# Shaping a nanobody against a Spo0E-like protein

Our target is a Spo0E-like sporulation regulatory protein from Paenibacillaceae.

Here is its sequence: MRREASRLTNELMHKYEKEKMKLNELGQESLGKGIPLAANETVLAQSRKVDELVTRFYVQKMAEREQGNR

And here is our starting nanobody, numbered sequentially along its chain: EVQLVESGGGLVQPGGSLRLSCAASGRTFGIILMAWYRQAPGKGRELVAGINRGGPEYYADSVKGRFTISRDNAKNTLYLQMNSLRPEDTAVYYCVALDRDLLLSGGLVYDIDVYWGQGTLVTVSS

The two are predicted to dock like this:
Amino acid sequence: MRREASRLTNELMHKYEKEKMKLNELGQESLGKGIPLAANETVLAQSRKVDELVTRFYVQKMAEREQGNR
Amino acid sequence: EVQLVESGGGLVQPGGSLRLSCAASGRTFGIILMAWYRQAPGKGRELVAGINRGGPEYYADSVKGRFTISRDNAKNTLYLQMNSLRPEDTAVYYCVALDRDLLLSGGLVYDIDVYWGQGTLVTVSS
């Protein structure tokens, strides 16, 4: 069980990083086209996806009883 | 910048109840997760319960069915209703917020800040 939770947390971190990279690319493309991030629905949708992943990551990571060392 | 202030801790007998509150203030618009963590003496910090802005609630297995997390969005206040308290629930309880902002700089568009309250002590003892 503990190894399973650790494995799921690592998978979640990898997915979070991947989707964050996609968000960064979409945001840079939007700004390069002169479209503010707040007006770009593709960027906003991706940001909500990243929000969900980072939320799940922190919930999972802290359930593994880390001491909070940055 | 977010400030978190916990309240509601105290001494309670096993089987008793307490309700913790966490008032969030400052720039709270970007908060995507609020949670309760606890740290017992000599132990590491552990998640108790969490709630995201529009999604599911999360609970540690040890508190499921006994604790209920809730959030009053109008007051930016997080609650933890703790029922059927046990001696092993004794800990300092911390309120935590994940604050997100979209950054308009260089190669970085997304950033997360984590804010912690100062904690409120809960003691469950006969």
């Amino acid at each position: 069980m503990r190894r399973e939770a650790s494995r799921l947390t690592n998978e979640l971190m990898h997915k979070y990083e991947k989707e964050k990279m996609k968000l960064n690319e979409l945001g840079q493309e939007s700004l390069g086209k002169g479209i503010p991030l707040a007006a770009n629905e593709t960027v906003l949708a991706q940001s909500r996806k990243v929000d969900e992943l980072v939320t799940r990551f922190y919930v999972q990571k802290m359930a593994e009883r880390e001491q909070g060392n940055r | 910048e977010v400030q978190l202030v916990e309240s509601g801790g105290g001494l309670v007998q096993p089987g008793g109840s307490l309700r913790l509150s966490c008032a969030a203030s400052g720039r709270t618009f970007g908060i995507i997760l609020m949670a309760w963590y606890r740290q017992a003496p000599g132990k590491g910090r552990e998640l108790v319960a969490g709630i995201n802005r529009g999604g599911p609630e999360y609970y540690a297995d040890s508190v499921k069915g006994r604790f209920t997390i809730s959030r009053d969005n109008a007051k930016n206040t997080l609650y933890l209703q703790m029922n059927s308290l046990r001696p092993e629930d004794t800990a300092v309880y911390y309120c935590v917020a994940l604050d997100r902002d979209l950054l308009l700089s260089g190669g970085l568009v997304y950033d997360i800040d984590v804010y912690w309250g100062q904690g409120t002590l809960v003691t469950v003892s006969s």

Every structure and binding effect we discuss is a computed prediction, and none is an experimental finding.

## 1. Position 110

We begin with phenylalanine in place of the binder's Tyr110. In simulations of the complex, this variant is predicted to bind less favorably than the starting design, which we keep.

Tyr110, in the CDR3 loop, rests against target Lys20, Leu23, Val50 and Asp51, and hydrogen-bonds to the side chain and backbone of Asp51. With phenylalanine, the binder cannot be placed reliably. Only the hydroxyl is missing, so its bonding to Asp51 probably helps anchor the loop.

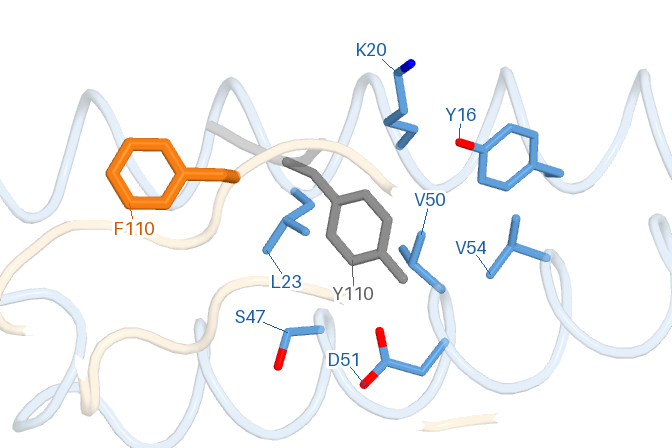
Phenylalanine (orange) in place of binder Tyr110 (gray), with target residues in blue, including Lys20, Leu23, Val50 and Asp51. Dashes in these pictures mark polar contacts in a single prediction; the text follows the consensus of the predictions, so the two can differ.

## 2. Positions 52 and 58

What about threonine in place of Asn52 and aspartate in place of Tyr58, both in CDR2? Predicted binding is about the same, so we stay with the starting design.

Either residue at 52 only grazes target Thr55. Aspartate gives up the tyrosine's contact with target Val59, while binder Ile32 and Arg45 gain contacts with target Thr55 and Glu66, respectively. Those gains may offset the loss.

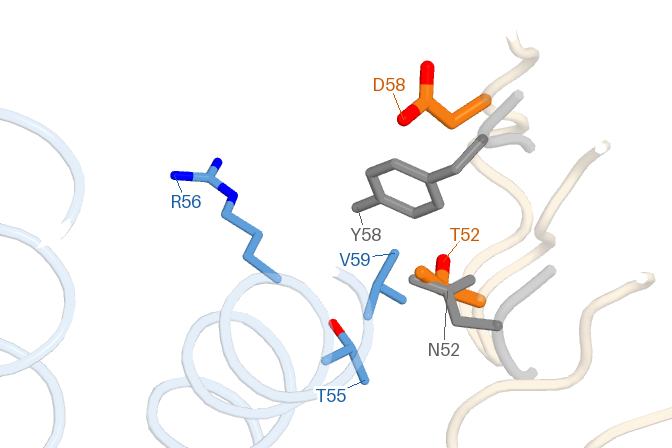
Threonine and aspartate in place of binder Asn52 and Tyr58, with target Thr55, Arg56 and Val59.

## 3. Positions 106 and 112

In CDR3, take isoleucine in place of Gly106 and phenylalanine in place of Ile112. This variant's modelled binding underperforms the starting design, and we set it aside.

Gly106 brushes target Gln28, and Ile112 lies against target Val54 and Tyr58. The variant has no dependable docked structure. Lost glycine flexibility or crowding by the ring could be responsible, but we cannot separate them.

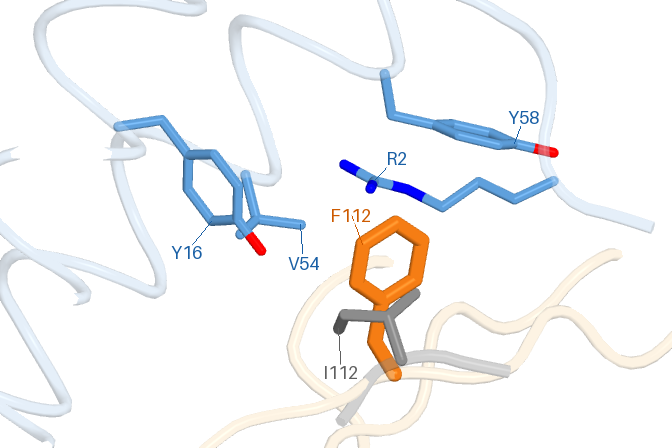
Phenylalanine in place of binder Ile112, with target Tyr16, Val54 and Tyr58.

## 4. Positions 108 and 109

Now consider aspartate in place of Leu108 and leucine in place of Val109, again in CDR3. The predicted interaction suffers, so the starting design stands.

Leu108 hardly reaches target Asn24, whereas Val109 sits against it and forms a backbone hydrogen bond. The variant's placement is uncertain. A charge at 108 may be costly to bury, or the longer side chain at 109 may disturb the loop.

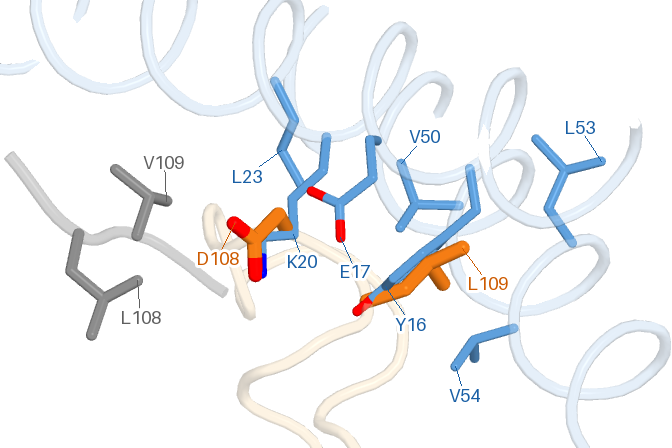
Aspartate and leucine in place of binder Leu108 and Val109, with target residues including Tyr16, Lys20 and Leu23.

## 5. Positions 102 and 108

Here CDR3 has phenylalanine in place of both Leu102 and Leu108. This is expected to leave the nanobody better able to bind, and it becomes the best design so far.

Both leucines merely skim the target. Phe102 now settles against target Ser47, while Phe108 spreads across target Leu23, Asn24, Gly27, Gln28 and Leu37, with a backbone hydrogen bond to Gln28. Binder Tyr110 also gains a backbone hydrogen bond to target Asn24. The broad rings plausibly fill space the leucines leave open, particularly over target Gly27, which has no side chain.

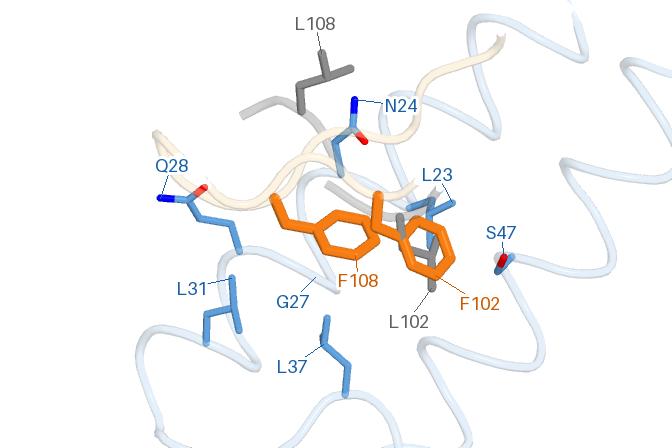
Phenylalanines in place of binder Leu102 and Leu108, with target Leu23, Asn24, Gly27, Gln28, Leu37 and Ser47.

## 6. Positions 100 and 110

Next comes asparagine in place of both Arg100 and Tyr110 in CDR3. Taken together, these are predicted to make binding far weaker than in the best design so far, and we keep neither.

Arg100 forms a salt bridge with target Asp51, the residue Tyr110 also hydrogen-bonds to. The variant finds no convincing position. Short, neutral asparagine offers neither charge nor ring, so the grip around Asp51 probably fails.

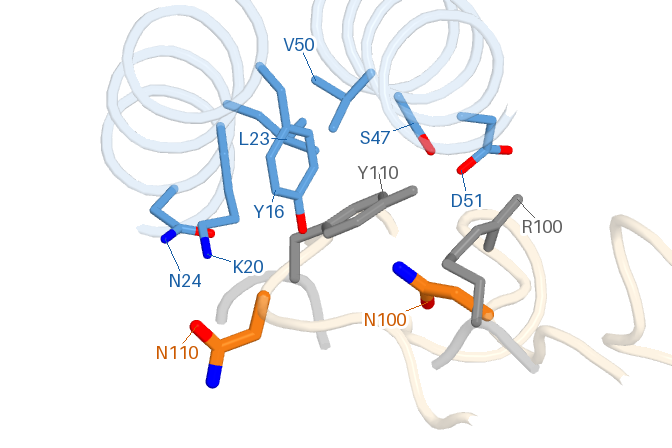
Asparagines in place of binder Arg100 and Tyr110, with target residues including Lys20, Val50 and Asp51.

## 7. Position 102

With serine in place of the binder's Phe102, predicted binding is far less favorable than for the best design so far. The phenylalanine stays.

Its ring lies against target Ser47, and without it the complex cannot be modelled confidently. This single substitution isolates the position: although Ser47 is polar, the binder apparently needs nonpolar bulk opposite it.

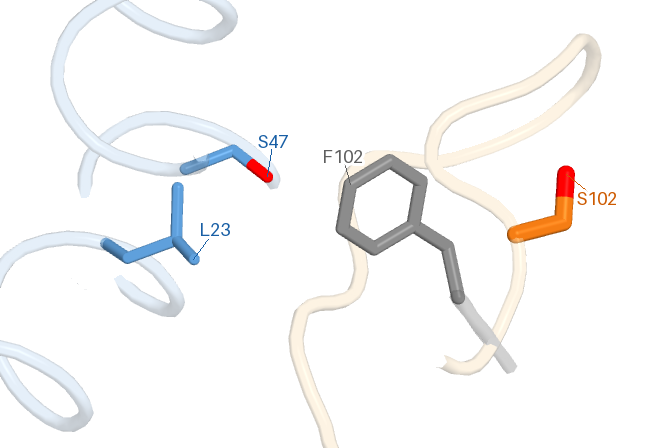
Serine in place of binder Phe102, with target Leu23 and Ser47.

## 8. Positions 58, 108 and 110

As for phenylalanine in place of binder Tyr58, asparagine in place of Phe108 and histidine in place of Tyr110, the prediction is much looser binding. We discard all three.

Beforehand, binder Tyr58 meets target Val59, Phe108 covers the patch around target Gly27, and Tyr110 holds target Asp51. Afterward, no reliable arrangement emerges. Shrinking both CDR3 side chains is a likely cause, though no substitution is isolated.

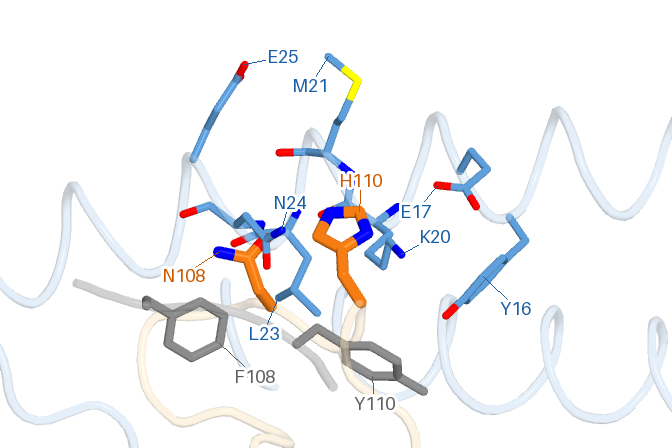
Asparagine and histidine in place of binder Phe108 and Tyr110, with target residues including Lys20, Leu23 and Asn24.

## 9. Position 111

With threonine in place of Asp111 in CDR3, computed binding outperforms the best design so far, and we carry the substitution forward.

Neither residue touches the target consistently, so contacts do not explain the gain. Removing a charge or favoring a useful loop shape beside binder Tyr110 might help, but that is conjecture.

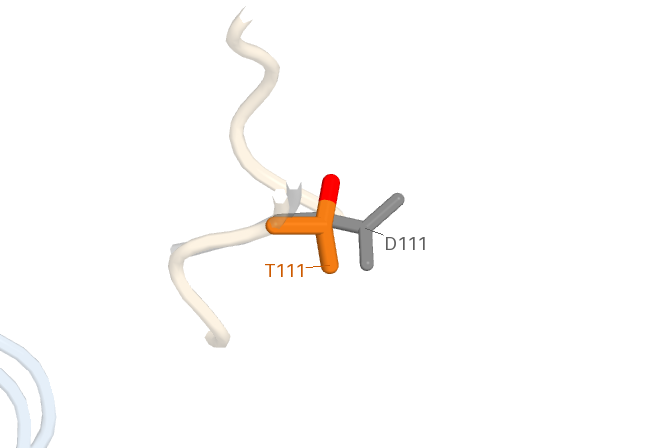
Threonine in place of binder Asp111, with no target residue near enough to draw.

## 10. Position 114

Now take glutamate in place of Val114 in CDR3. The modelled interaction is essentially unaffected, and we retain valine.

Valine leans on target Tyr58. Glutamate preserves that contact and adds a hydrogen bond to it. The cost of drawing a carboxylate away from water may cancel what the bond provides.

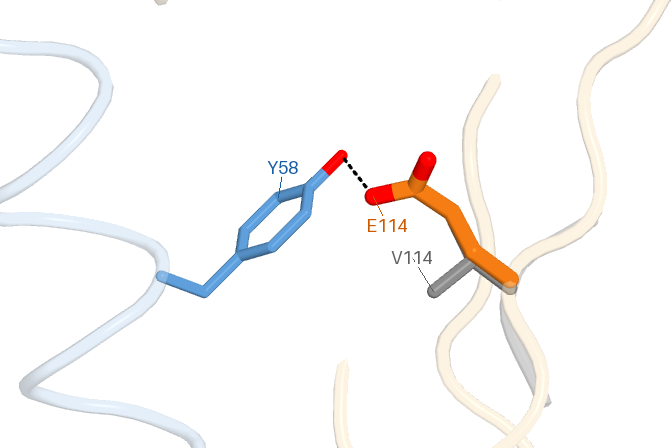
Glutamate in place of binder Val114, with target Tyr58.

## 11. Positions 52, 98 and 107

This binder has tryptophan in place of Asn52, tyrosine in place of Leu98 and aspartate in place of Gly107. It is expected to be far less able to bind than the best design so far, so we drop it.

Leu98, in CDR3, presses against target Tyr58, while Asn52 and Gly107 lightly touch target Thr55 and Gln28, respectively. The variant gives no trustworthy complex. Every substitution adds bulk, so crowding is plausible, but we cannot say where.

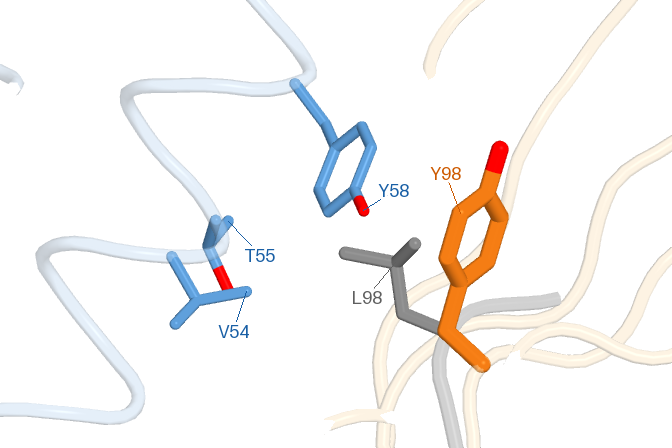
Tyrosine in place of binder Leu98, with target Val54, Thr55 and Tyr58.

## 12. Positions 52, 101 and 112

Consider serine in place of binder Asn52, threonine in place of Asp101 and valine in place of Ile112. Taken as a set, these tighten predicted binding, giving us a new best design so far.

Position 52 still grazes target Thr55, position 101 still has no lasting contact, and Val112 meets target Val54 as isoleucine does. The contacts leave this gain unexplained. Again a CDR3 aspartate becomes threonine, but here it cannot take the credit alone.

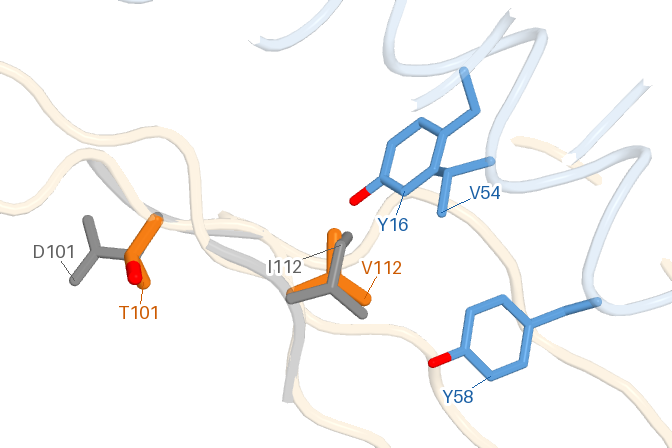
Threonine and valine in place of binder Asp101 and Ile112, with target Tyr16, Val54 and Tyr58.

## 13. Positions 33, 58 and 112

Now each binding loop changes: tyrosine in place of Leu33, phenylalanine in place of Tyr58 and leucine in place of Val112. This variant is predicted to bind less favorably than the best design so far, and we leave it behind.

Tyr33 keeps target Thr55 and adds Val59. Leu112 keeps target Val54 and adds target Tyr58. However, Phe58 retains target Val59 but loses Thr55, and binder Tyr110 loses a contact with target Tyr16. The larger side chains may reach new neighbors at the expense of overall fit.

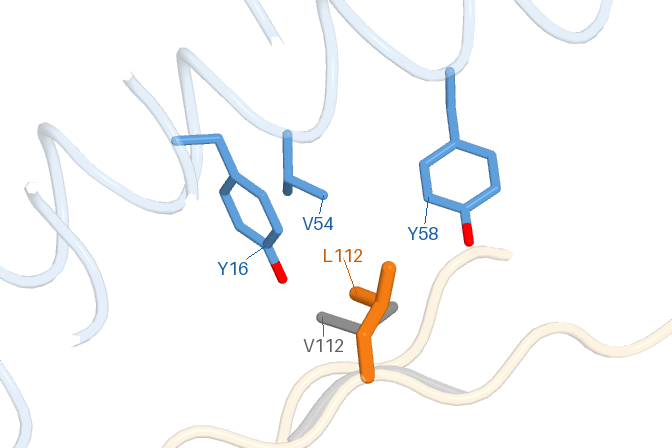
Leucine in place of binder Val112, with target Tyr16, Val54 and Tyr58.

## 14. Positions 52 and 109

What about methionine in place of binder Ser52 and asparagine in place of Val109? The variant is predicted to bind much like the best design so far, and neither substitution is kept.

Methionine reaches far enough to rest on target Thr55, which serine only brushes. Position 109 remains at the fringe of target Asn24. Both sites seem tolerant here, unless opposing effects cancel.

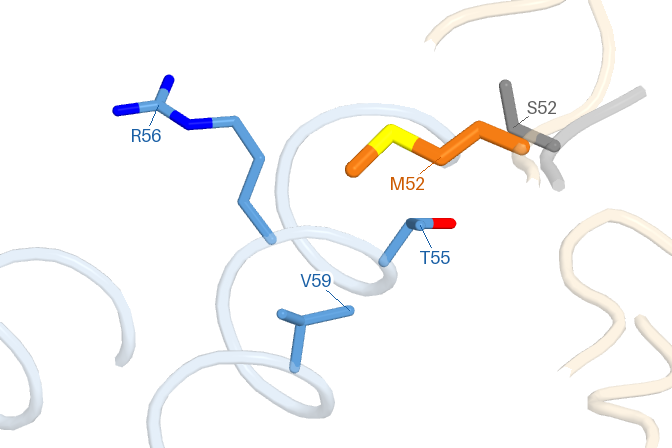
Methionine in place of binder Ser52, with target Thr55, Arg56 and Val59.

## 15. Positions 100 and 104

With lysine in place of Arg100 and valine in place of Leu104 in CDR3, computed binding parallels the best design so far, which we keep.

Lysine preserves the salt bridge to target Asp51 and adds a hydrogen bond to target Ser47. Position 104 trades target Leu37 for Leu31. Conserving the positive charge and the hydrophobic contact probably explains why little changes.

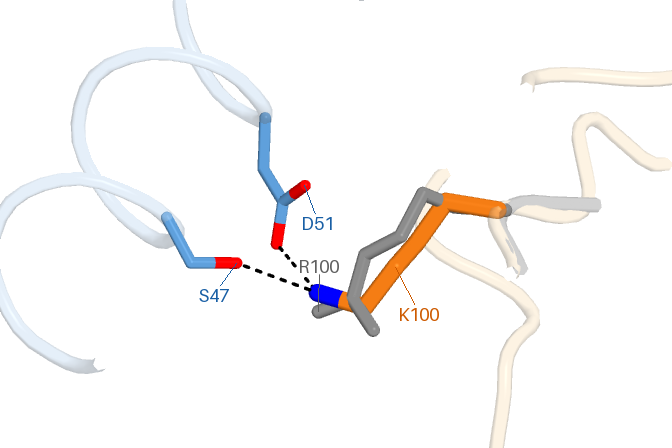
Lysine in place of binder Arg100, with target Ser47 and Asp51.

## 16. Position 56

With arginine in place of Pro56 in CDR2, the predicted interaction is largely unchanged, so proline stays.

Proline has no persistent target contact. The new arginine lies near the target's own Arg56. Like charges repel, but these flexible side chains may be screened by water well enough to avoid a clear penalty.

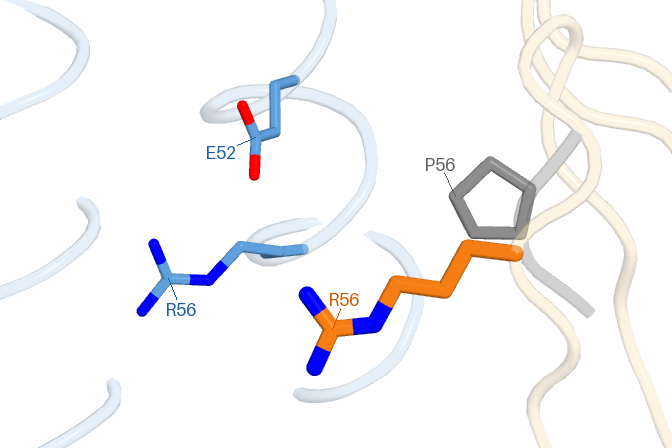
Arginine in place of binder Pro56, with target Glu52 and Arg56.

## 17. Positions 57, 109 and 114

Here the binder has leucine in place of Glu57, glutamine in place of Val109 and glutamate in place of Val114. It is expected to be better able to bind than the best design so far, and we adopt all three.

In CDR2, Glu57 has no stable contact, whereas leucine finds a hydrophobic partner in target Val59. Position 109 still skims target Asn24. Glu114 keeps its contact with target Tyr58 and adds a hydrogen bond. That tyrosine also gains a hydrogen bond with binder Tyr37 and packing from Leu33. Binder Ile32 gains target Thr55, while Tyr110 loses target Tyr16.

Glu114 alone makes little difference in variant 10, so Leu57 or the combination may account for the gain.

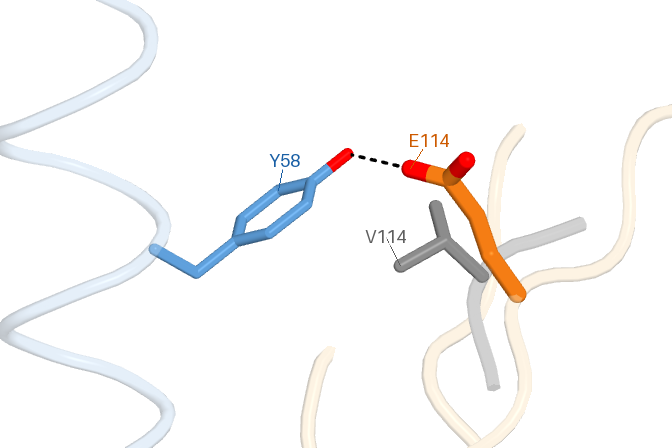
Glutamate in place of binder Val114, beside target Tyr58.

## What this target wants

Variant 17 is our best design overall, with far better predicted binding than the start. It carries the new residues Ser52, Leu57, Thr101, Phe102, Phe108, Gln109, Thr111, Val112 and Glu114.

Here is its sequence: EVQLVESGGGLVQPGGSLRLSCAASGRTFGIILMAWYRQAPGKGRELVAGISRGGPLYYADSVKGRFTISRDNAKNTLYLQMNSLRPEDTAVYYCVALDRTFLLSGGFQYTVDEYWGQGTLVTVSS

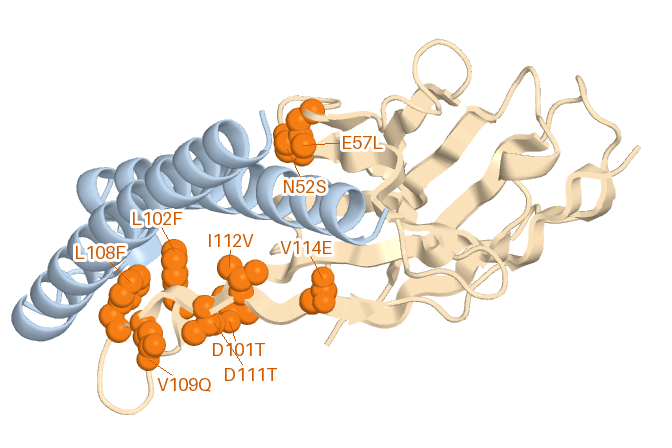
The whole final complex, with the target pale blue, the binder pale orange and side chains that differ from the start as orange spheres.

The predictions favor an aromatic CDR3 laid against the target's helices: Phe102 on target Ser47, Phe108 over target Leu23, Asn24, Gly27 and Leu37, and Tyr110 hydrogen-bonded to target Asp51. A positive residue at binder position 100, arginine or lysine, pairs with that same aspartate.

Further along, they favor modest hydrophobic side chains, binder Ile32, Leu33, Leu57, Leu98 and Val112, around target Val54, Thr55, Tyr58 and Val59. Binder Tyr37 and Glu114 supply hydrogen bonds to target Tyr58. Threonine is preferred over aspartate at binder position 111, despite having no regular target contact.

They argue against removing the hydroxyl at binder position 110 or shrinking 102 to serine. Less certainly, because those substitutions come in groups, they disfavor small polar residues at 108, losing the charge at 100, and extra bulk at 98 or 112.